# Shaping a minibinder for a Rhodosorus marinus protein

The target is a polysaccharide biosynthesis domain-containing protein from the red alga Rhodosorus marinus, possibly just one domain of it.

Target sequence: MGSGKGGIIRGNAKKMADMENYENAEGLEMSWATEAMGFADRHWDLLTGLQDAKKMKVTSADAELYAAFRAAFPDLNVNVIDEEQMKSKEGKAKWRAFLDGFVKRYVEDDFNFGTLLRVDSSGKYEESNTTLVPRGQFYVIEIARNLEGFNVEL

Starting binder, 70 residues: MEIREAVRDGFRIRVDEDEEGGIRYKLTVRYRSPDGKLYIVFEIETSDPFLLKILAEAIEMIIDELLYLQ

Computed backbone of the complex, before any changes:
Amino acid sequence: MGSGKGGIIRGNAKKMADMENYENAEGLEMSWATEAMGFADRHWDLLTGLQDAKKMKVTSADAELYAAFRAAFPDLNVNVIDEEQMKSKEGKAKWRAFLDGFVKRYVEDDFNFGTLLRVDSSGKYEESNTTLVPRGQFYVIEIARNLEGFNVEL
Amino acid sequence: MEIREAVRDGFRIRVDEDEEGGIRYKLTVRYRSPDGKLYIVFEIETSDPFLLKILAEAIEMIIDELLYLQ
């Protein structure tokens, strides 16, 4: 579990809605990128150091999250992510409903952190093979990748 | 990275690139309120395309939350 203090994205959305002048926010947004890159580095170290991805725990409730995920998304390709389907208005709405209505109760307060997800599970973290997603979405996809055998020895 | 532009409920997200002396990227987010007033919400320049991608996508997620809270 991460240390989670609540939804950073939601907190910052409220801050932006309330601010009249939002110039020179560079330092704050650089912190977001640094944290996302650091999290990806730690995940990559774990993946490359682990001999059996099926035994890797992502959360304290991996089995329950996986069952719910596949019930909601029976045919979603977790090996190679369809970014267009995921980022469409319809895709975002479906993911939000799933994450808010189910995943949140199993994941601590870091649920809404922006988190780097590898698009192709056979590749490494790099600019061309990443997309930013809510932390809860990262969890269920990577749990599925572990259990379905897509996080093979990297 | 290519030039990108997204317009959503008064927000405009634009990425421009300049190739002289090395590639530099400028990410600009503007908001036009319903009364027509224009705000520059966020602006950054960087030569790091990975940093640029992360920031642009984080801004999109924040805007999604703003629209959801409506």

The site includes helical target residues from I8 to A17 and E29 to M37, strand residues around L116 and L132, and neighboring loops. The binder meets it with a long helix, beginning near position 49, and a small sheet.

All structures and binding changes here are computed, and none has been confirmed by measurement. Each candidate carries mutations to the reference, the best binder so far, and replaces it only if predicted to bind better.

## P49S/I54V

Compared with the starting binder, does P49S/I54V improve binding? Yes, predicted binding improves, and this becomes the reference.

Both mutations sit early in the binder helix. P49 only grazes target E127, whereas serine hydrogen-bonds to it. The smaller V54 gives up target M37 but still rests against A33 and L116. The new hydrogen bond is a plausible benefit, though the two effects cannot be separated.

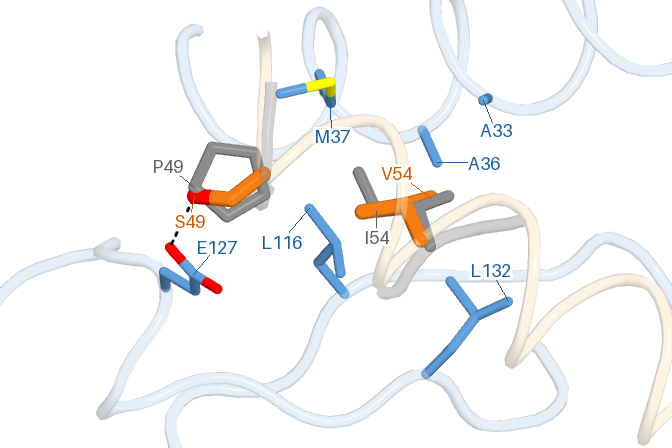
I54V and P49S near target A33, M37, L116 and E127, with old side chains gray, new ones orange and target residues blue. Only one of the repeated predictions is pictured each time, with dashes for its possible hydrogen bonds; the description keeps to bonds found in a majority of the models.

## F11Q/Y31L

Would F11Q/Y31L hurt the binder's grip? Yes, it is predicted to weaken binding.

In the binder's sheet, F11 covers target M16 and M19, and Y31 also touches M19. Neither replacement keeps a steady contact, and the pose shifts. Aromatic rings pair well with methionine, so removing them may loosen this side of the interface.

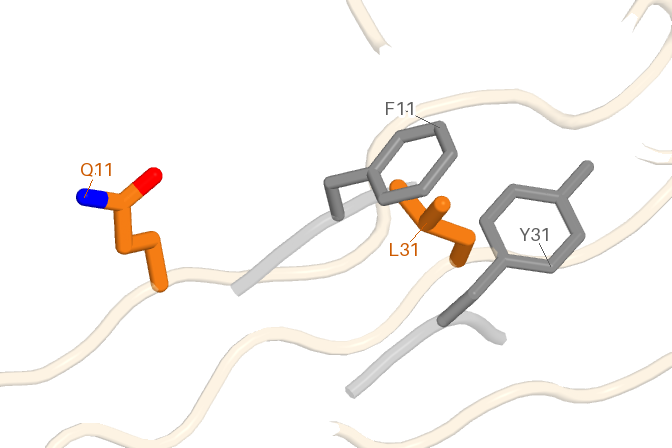
F11Q and Y31L, with the old binder laid onto the new pose and no target residue near enough to draw.

## Y39R/E65D/Y68W

Consider Y39R/E65D/Y68W. Does it raise, lower or preserve binding? It lowers predicted binding.

On the binder's fourth strand, R39 loses tyrosine's contact with target M19. In the helix, the shorter D65 keeps glutamate's salt bridge to target R10 but loses R96, I9 and A13. W68 leans on target R96 as tyrosine did. The losses at 39 and 65 are the likelier causes.

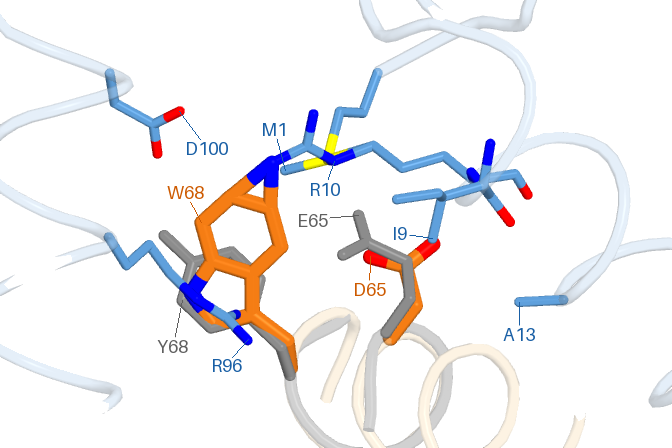
E65D and Y68W near target I9, R10, A13, R96 and D100.

## Y39W/K53A

What does Y39W/K53A do to affinity? It lowers it, by prediction.

W39 leaves target M19 and only brushes N21 and Y22. Binder K53 hydrogen-bonds to the target backbone at E127 and T130, which alanine's methyl group cannot do. The pose shifts, and a new salt bridge from binder E60 to target K92 apparently fails to compensate.

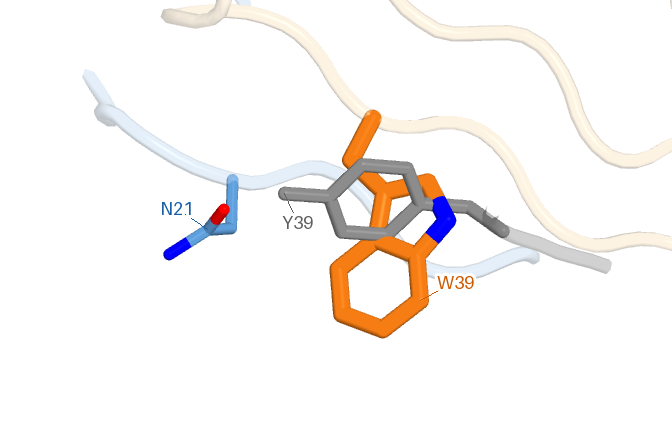
Y39W near target N21, with the old binder laid onto the new pose.

## I44L/E65I/L69H

Does I44L/E65I/L69H reduce the binder's hold? Yes, the modelled hold is reduced.

Uncharged I65 forfeits the salt bridges to target R10 and R96 and meets W32 in a shifted pose. L44 retains little of isoleucine's contact with target M30, and H69 loses a faint touch on R10 and K14. Removing an acid from between two arginines may be the main cost.

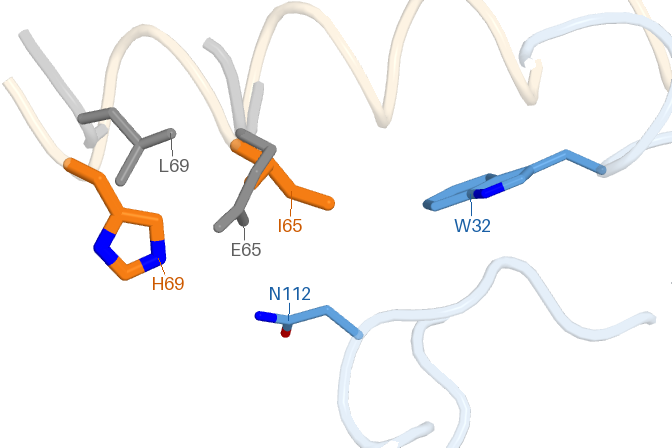
E65I and L69H with target W32 and N112, the old binder laid onto the new pose.

## F42S/L51V/A58Q

Is F42S/L51V/A58Q tolerated without loss of affinity? Yes, and predicted affinity even improves, making this the reference.

On the fourth strand, S42 offers target E29 a hydrogen bond in place of a greasy ring. In the helix, V51 keeps target M30 and adds M37. Q58 extends beyond alanine's contact with target W32 to reach I8 and L132. Better polar matching and fuller packing could both contribute.

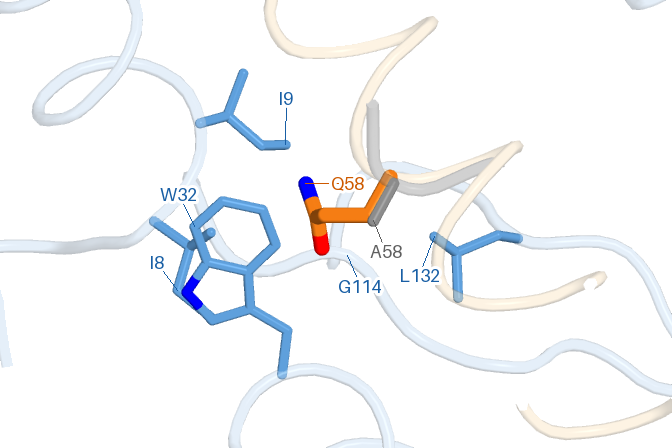
A58Q among target I8, I9, W32, G114 and L132.

## I59F/M61L

Against the reference, does I59F/M61L improve binding? Yes, computed binding improves, and both mutations carry forward.

In mid-helix, I59 scarcely reaches target W32, while phenylalanine lies against both W32 and E29. L61 loses methionine's contact with target G114 but keeps the hydrophobic patch of I9, L132, V133 and P134. Binder V41 also gains a backbone hydrogen bond to target N24. The ring may fill spare room, though neither mutation is tested alone.

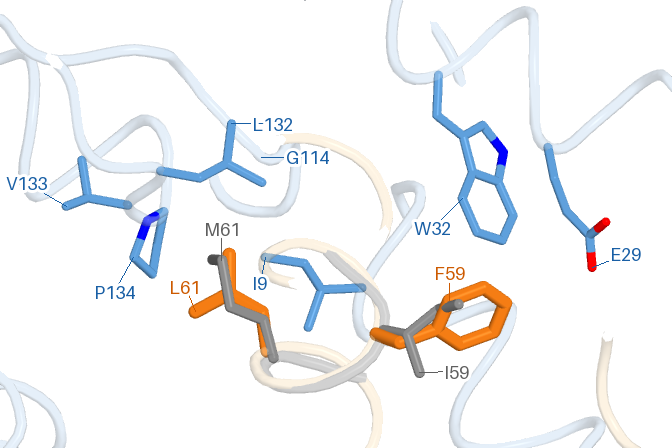
M61L and I59F near target I9, E29, W32, L132, V133 and P134.

## Y39K/V41I/L66V

Would Y39K/V41I/L66V hurt the grip? No, predicted binding holds about steady, so the reference stays.

K39 loses target E20 but keeps M19 and hydrogen-bonds to its backbone. I41 touches target M16, M19 and Y22 as valine does, without the bond to N24. Late in the helix, V66 keeps target A13 but loses M16 and A17. These changes may be minor or may offset each other.

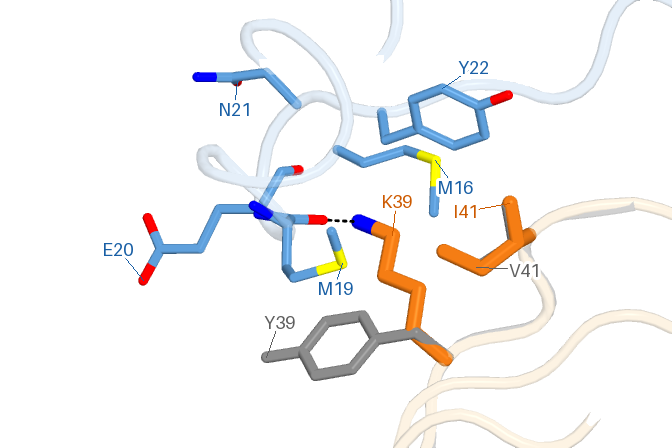
V41I and Y39K beside target M16, M19, E20 and Y22.

## A6K/Y39K

Consider A6K/Y39K. Does binding rise, fall or hold? It roughly holds in the prediction.

Position 6, on the binder's first strand, has no steady target contact with either residue. K39 again stays against target M19, now hydrogen-bonding to the backbone of M19 and Y22. Lysine's long chain and amine seem a fair substitute for tyrosine here.

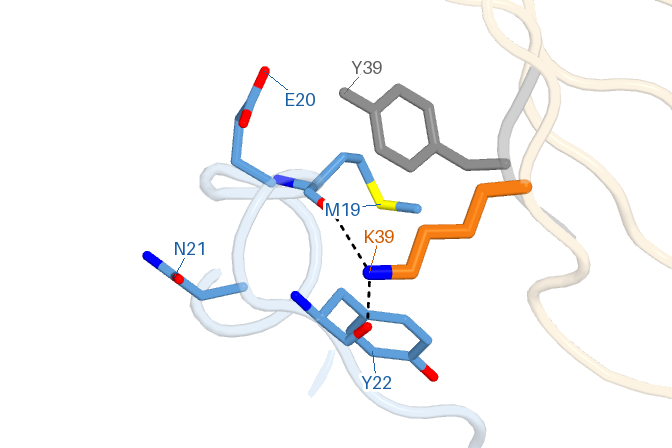
Y39K beside target M19, E20, N21 and Y22.

## V41I/E57Q

What does V41I/E57Q do to affinity? It leaves predicted affinity about unchanged.

I41 keeps valine's hydrophobic partners. In the helix, Q57 loses glutamate's salt bridge to target K87 but still lies against L132 and hydrogen-bonds to its backbone. The charge therefore looks dispensable.

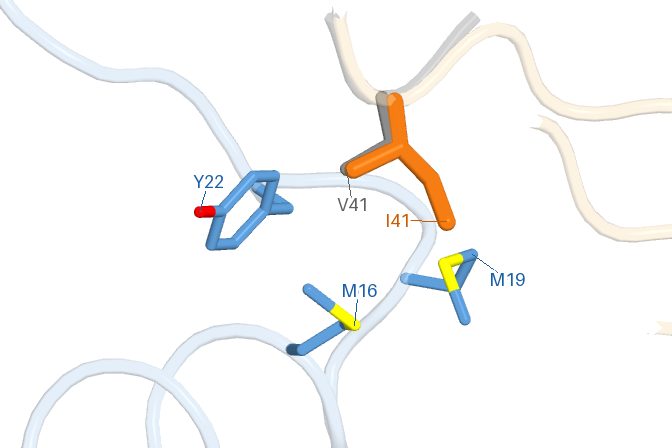
V41I against target M16, M19 and Y22.

## E57Q/L66V

Does E57Q/L66V loosen the hold? No, the modelled hold is essentially unaffected.

Q57 again keeps target L132 without K87, and V66 touches only target A13. The loss of two interactions' worth of reach costs little, suggesting that neither the salt bridge nor leucine's extra length is critical.

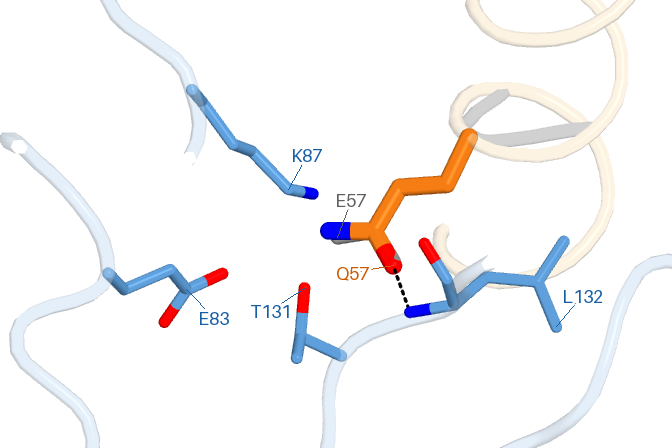
E57Q near target K87, T131 and L132.

## V41I/L66V

Is V41I/L66V tolerated? Yes, with predicted affinity about the same.

This time I41 retains the backbone bond to target N24 along with its hydrophobic contacts, and V66 reaches target A13 and M16, missing only A17. Both positions appear to accept modest changes in aliphatic size.

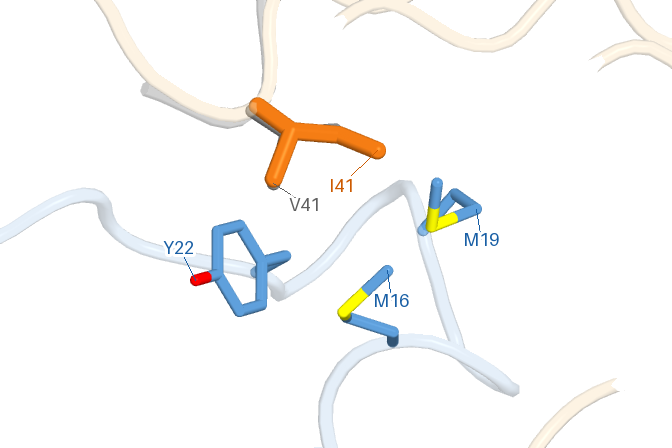
V41I next to target M16, M19 and Y22.

## L55Y/L61F

Compared with the reference, does L55Y/L61F bind better? No, predicted binding declines sharply.

Binder L55 nestles against target W32 and A33, but tyrosine meets E29 instead. F61 leaves target I9, L132 and V133 for N112, F113 and G114, keeping only P134. Both rings seem too bulky for the spaces leucine occupies.

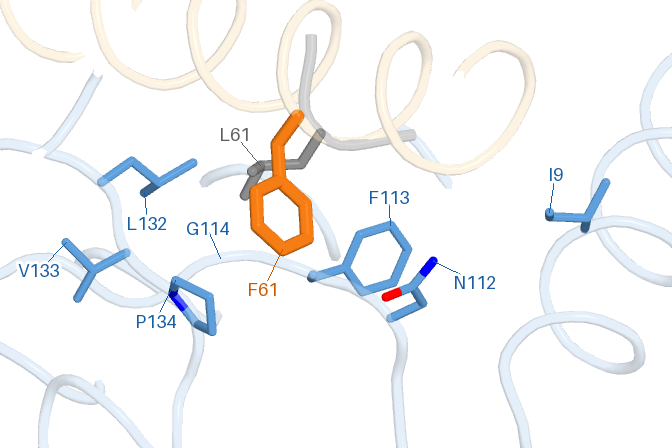
L61F among target I9, N112, F113, G114, L132 and P134.

## F50Y/V54L/L61I

Would F50Y/V54L/L61I hurt the grip? Yes, it is predicted to weaken binding greatly.

Y50 hydrogen-bonds to target T130 but loses phenylalanine's contacts with L116 and E126. L54 trades target L116 for M37, and I61 loses target I9. Binder S49 also loses its bond to target E127. These conservative swaps may together spoil a close fit, particularly around L116.

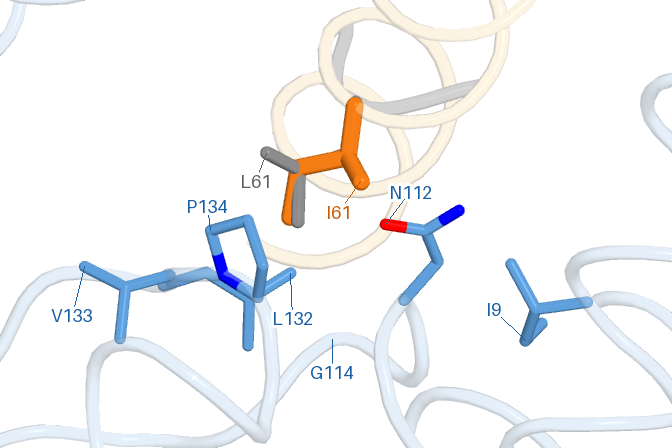
L61I near target I9, L132, V133 and P134.

## Y39F/L61D/E65D

Consider Y39F/L61D/E65D. Does it raise, lower or preserve binding? It lowers predicted binding by a wide margin.

F39 keeps target M19 but not E20. D61 abandons leucine's hydrophobic patch for a salt bridge with target K92, and the pose shifts. D65 pairs with both target R10 and R96 but loses I9 and A13. Putting a charge at the hydrophobic position 61 is the likeliest problem.

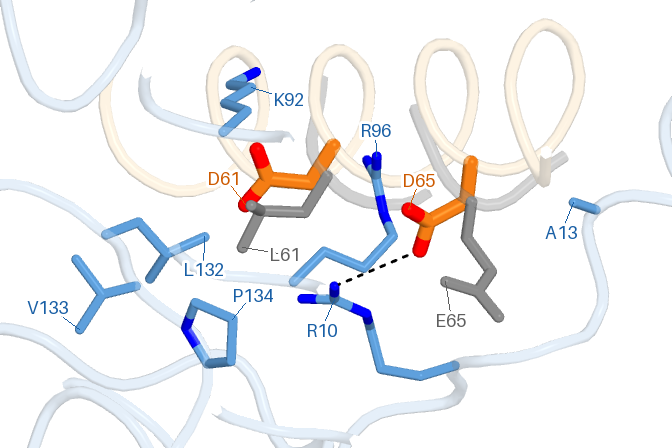
L61D and E65D near target R10, K92, R96, L132 and P134.

## S42T/I62P

What does S42T/I62P do to affinity? Predicted affinity falls steeply, and the binder cannot be placed reliably on the target.

In the reference, S42 hydrogen-bonds to target E29, and I62 sits among target I9, N12, A13, M16 and W32. The new contacts are unknown, but proline lacks the backbone NH a helix needs and probably disrupts this central stretch.

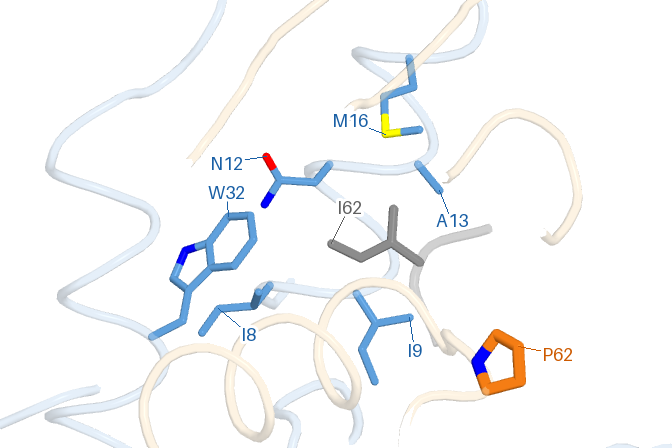
I62P with target I9, N12, A13, M16 and W32, the variant laid onto the earlier design's pose.

## S42N/E57W/L66M

Does S42N/E57W/L66M reduce the hold? Yes, the computed hold is weaker.

N42 still hydrogen-bonds to target E29, and M66 keeps leucine's partners. W57 spreads over target T130, T131 and L132, losing the K87 salt bridge and the L132 backbone bond, while binder K53 loses its bond to target T130. Since Q57 manages without K87, bulk or the missing hydrogen bonds are the better explanation.

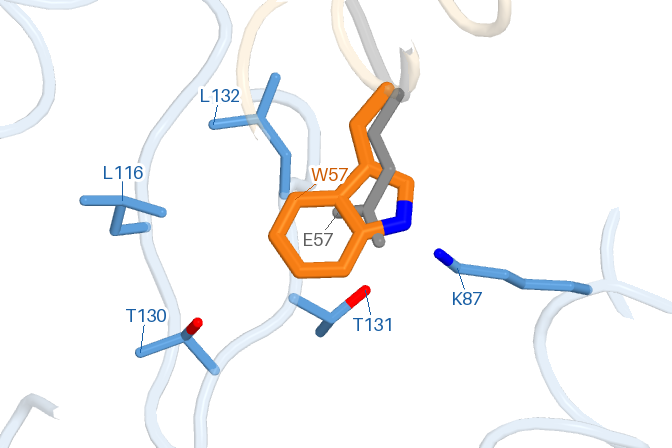
E57W near target K87, T130, T131 and L132.

## I40A/S49K/L55F

Is I40A/S49K/L55F tolerated? No, much predicted affinity is lost.

A40 gives up only a slight touch on target N24. K49 loses serine's hydrogen bond to target E127, despite its complementary charge. F55, like tyrosine earlier, leaves target W32 and A33 for E29, again suggesting that a ring fits poorly here.

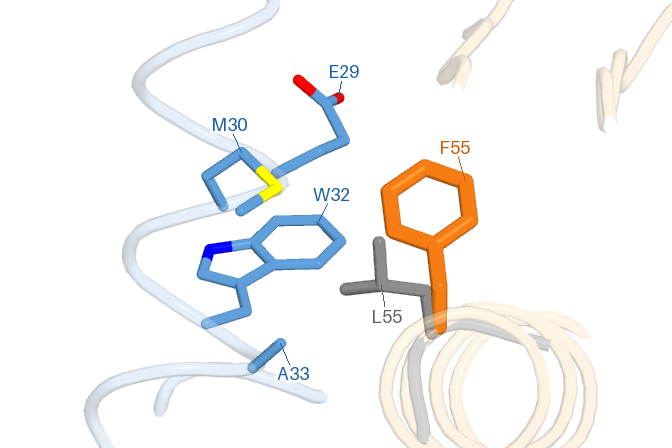
L55F near target E29, M30, W32 and A33.

## What this target wants

The best design carries F42S/P49S/L51V/I54V/A58Q/I59F/M61L and is predicted to bind far better than the start, with a confidently modelled interface.

Final sequence: MEIREAVRDGFRIRVDEDEEGGIRYKLTVRYRSPDGKLYIVSEIETSDSFVLKVLAEQFELIIDELLYLQ

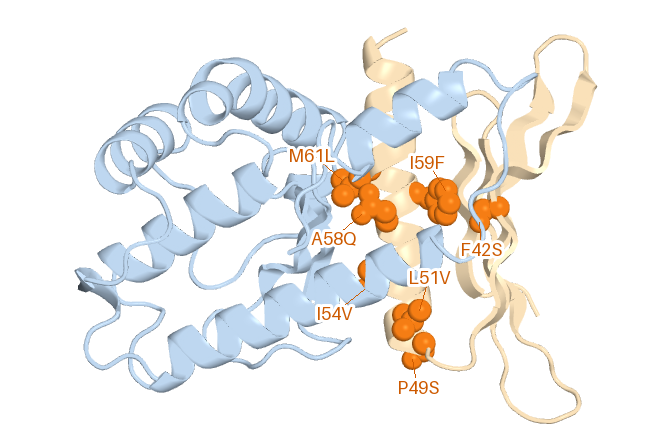
The final complex, with the target pale blue, the binder pale orange and side chains that differ from the start as orange spheres.

Because mutations come in groups, preferences at single positions are inferences. The predictions favor a closely fitted hydrophobic face on the binder helix: F50, V51 and V54 over the target's A33, M37 and L116 surface, L55 and F59 beside target W32, and L61 and I62 around target I9. Binder Q58 adds reach between target W32 and L132.

Around that core, they favor serines at binder positions 42 and 49 for target E29 and E127, K53 and either E57 or Q57 for the target backbone, and E65 for target R10 and R96. On the sheet, they favor aromatic F11 and Y31 near target M16 and M19. There is latitude for lysine at binder position 39, isoleucine at 41 and valine at 66.

The predictions argue against rings at binder positions 55 and 61, tryptophan at 57, a charge at 61, proline within the helix, and changes that pull the sheet away from target M19.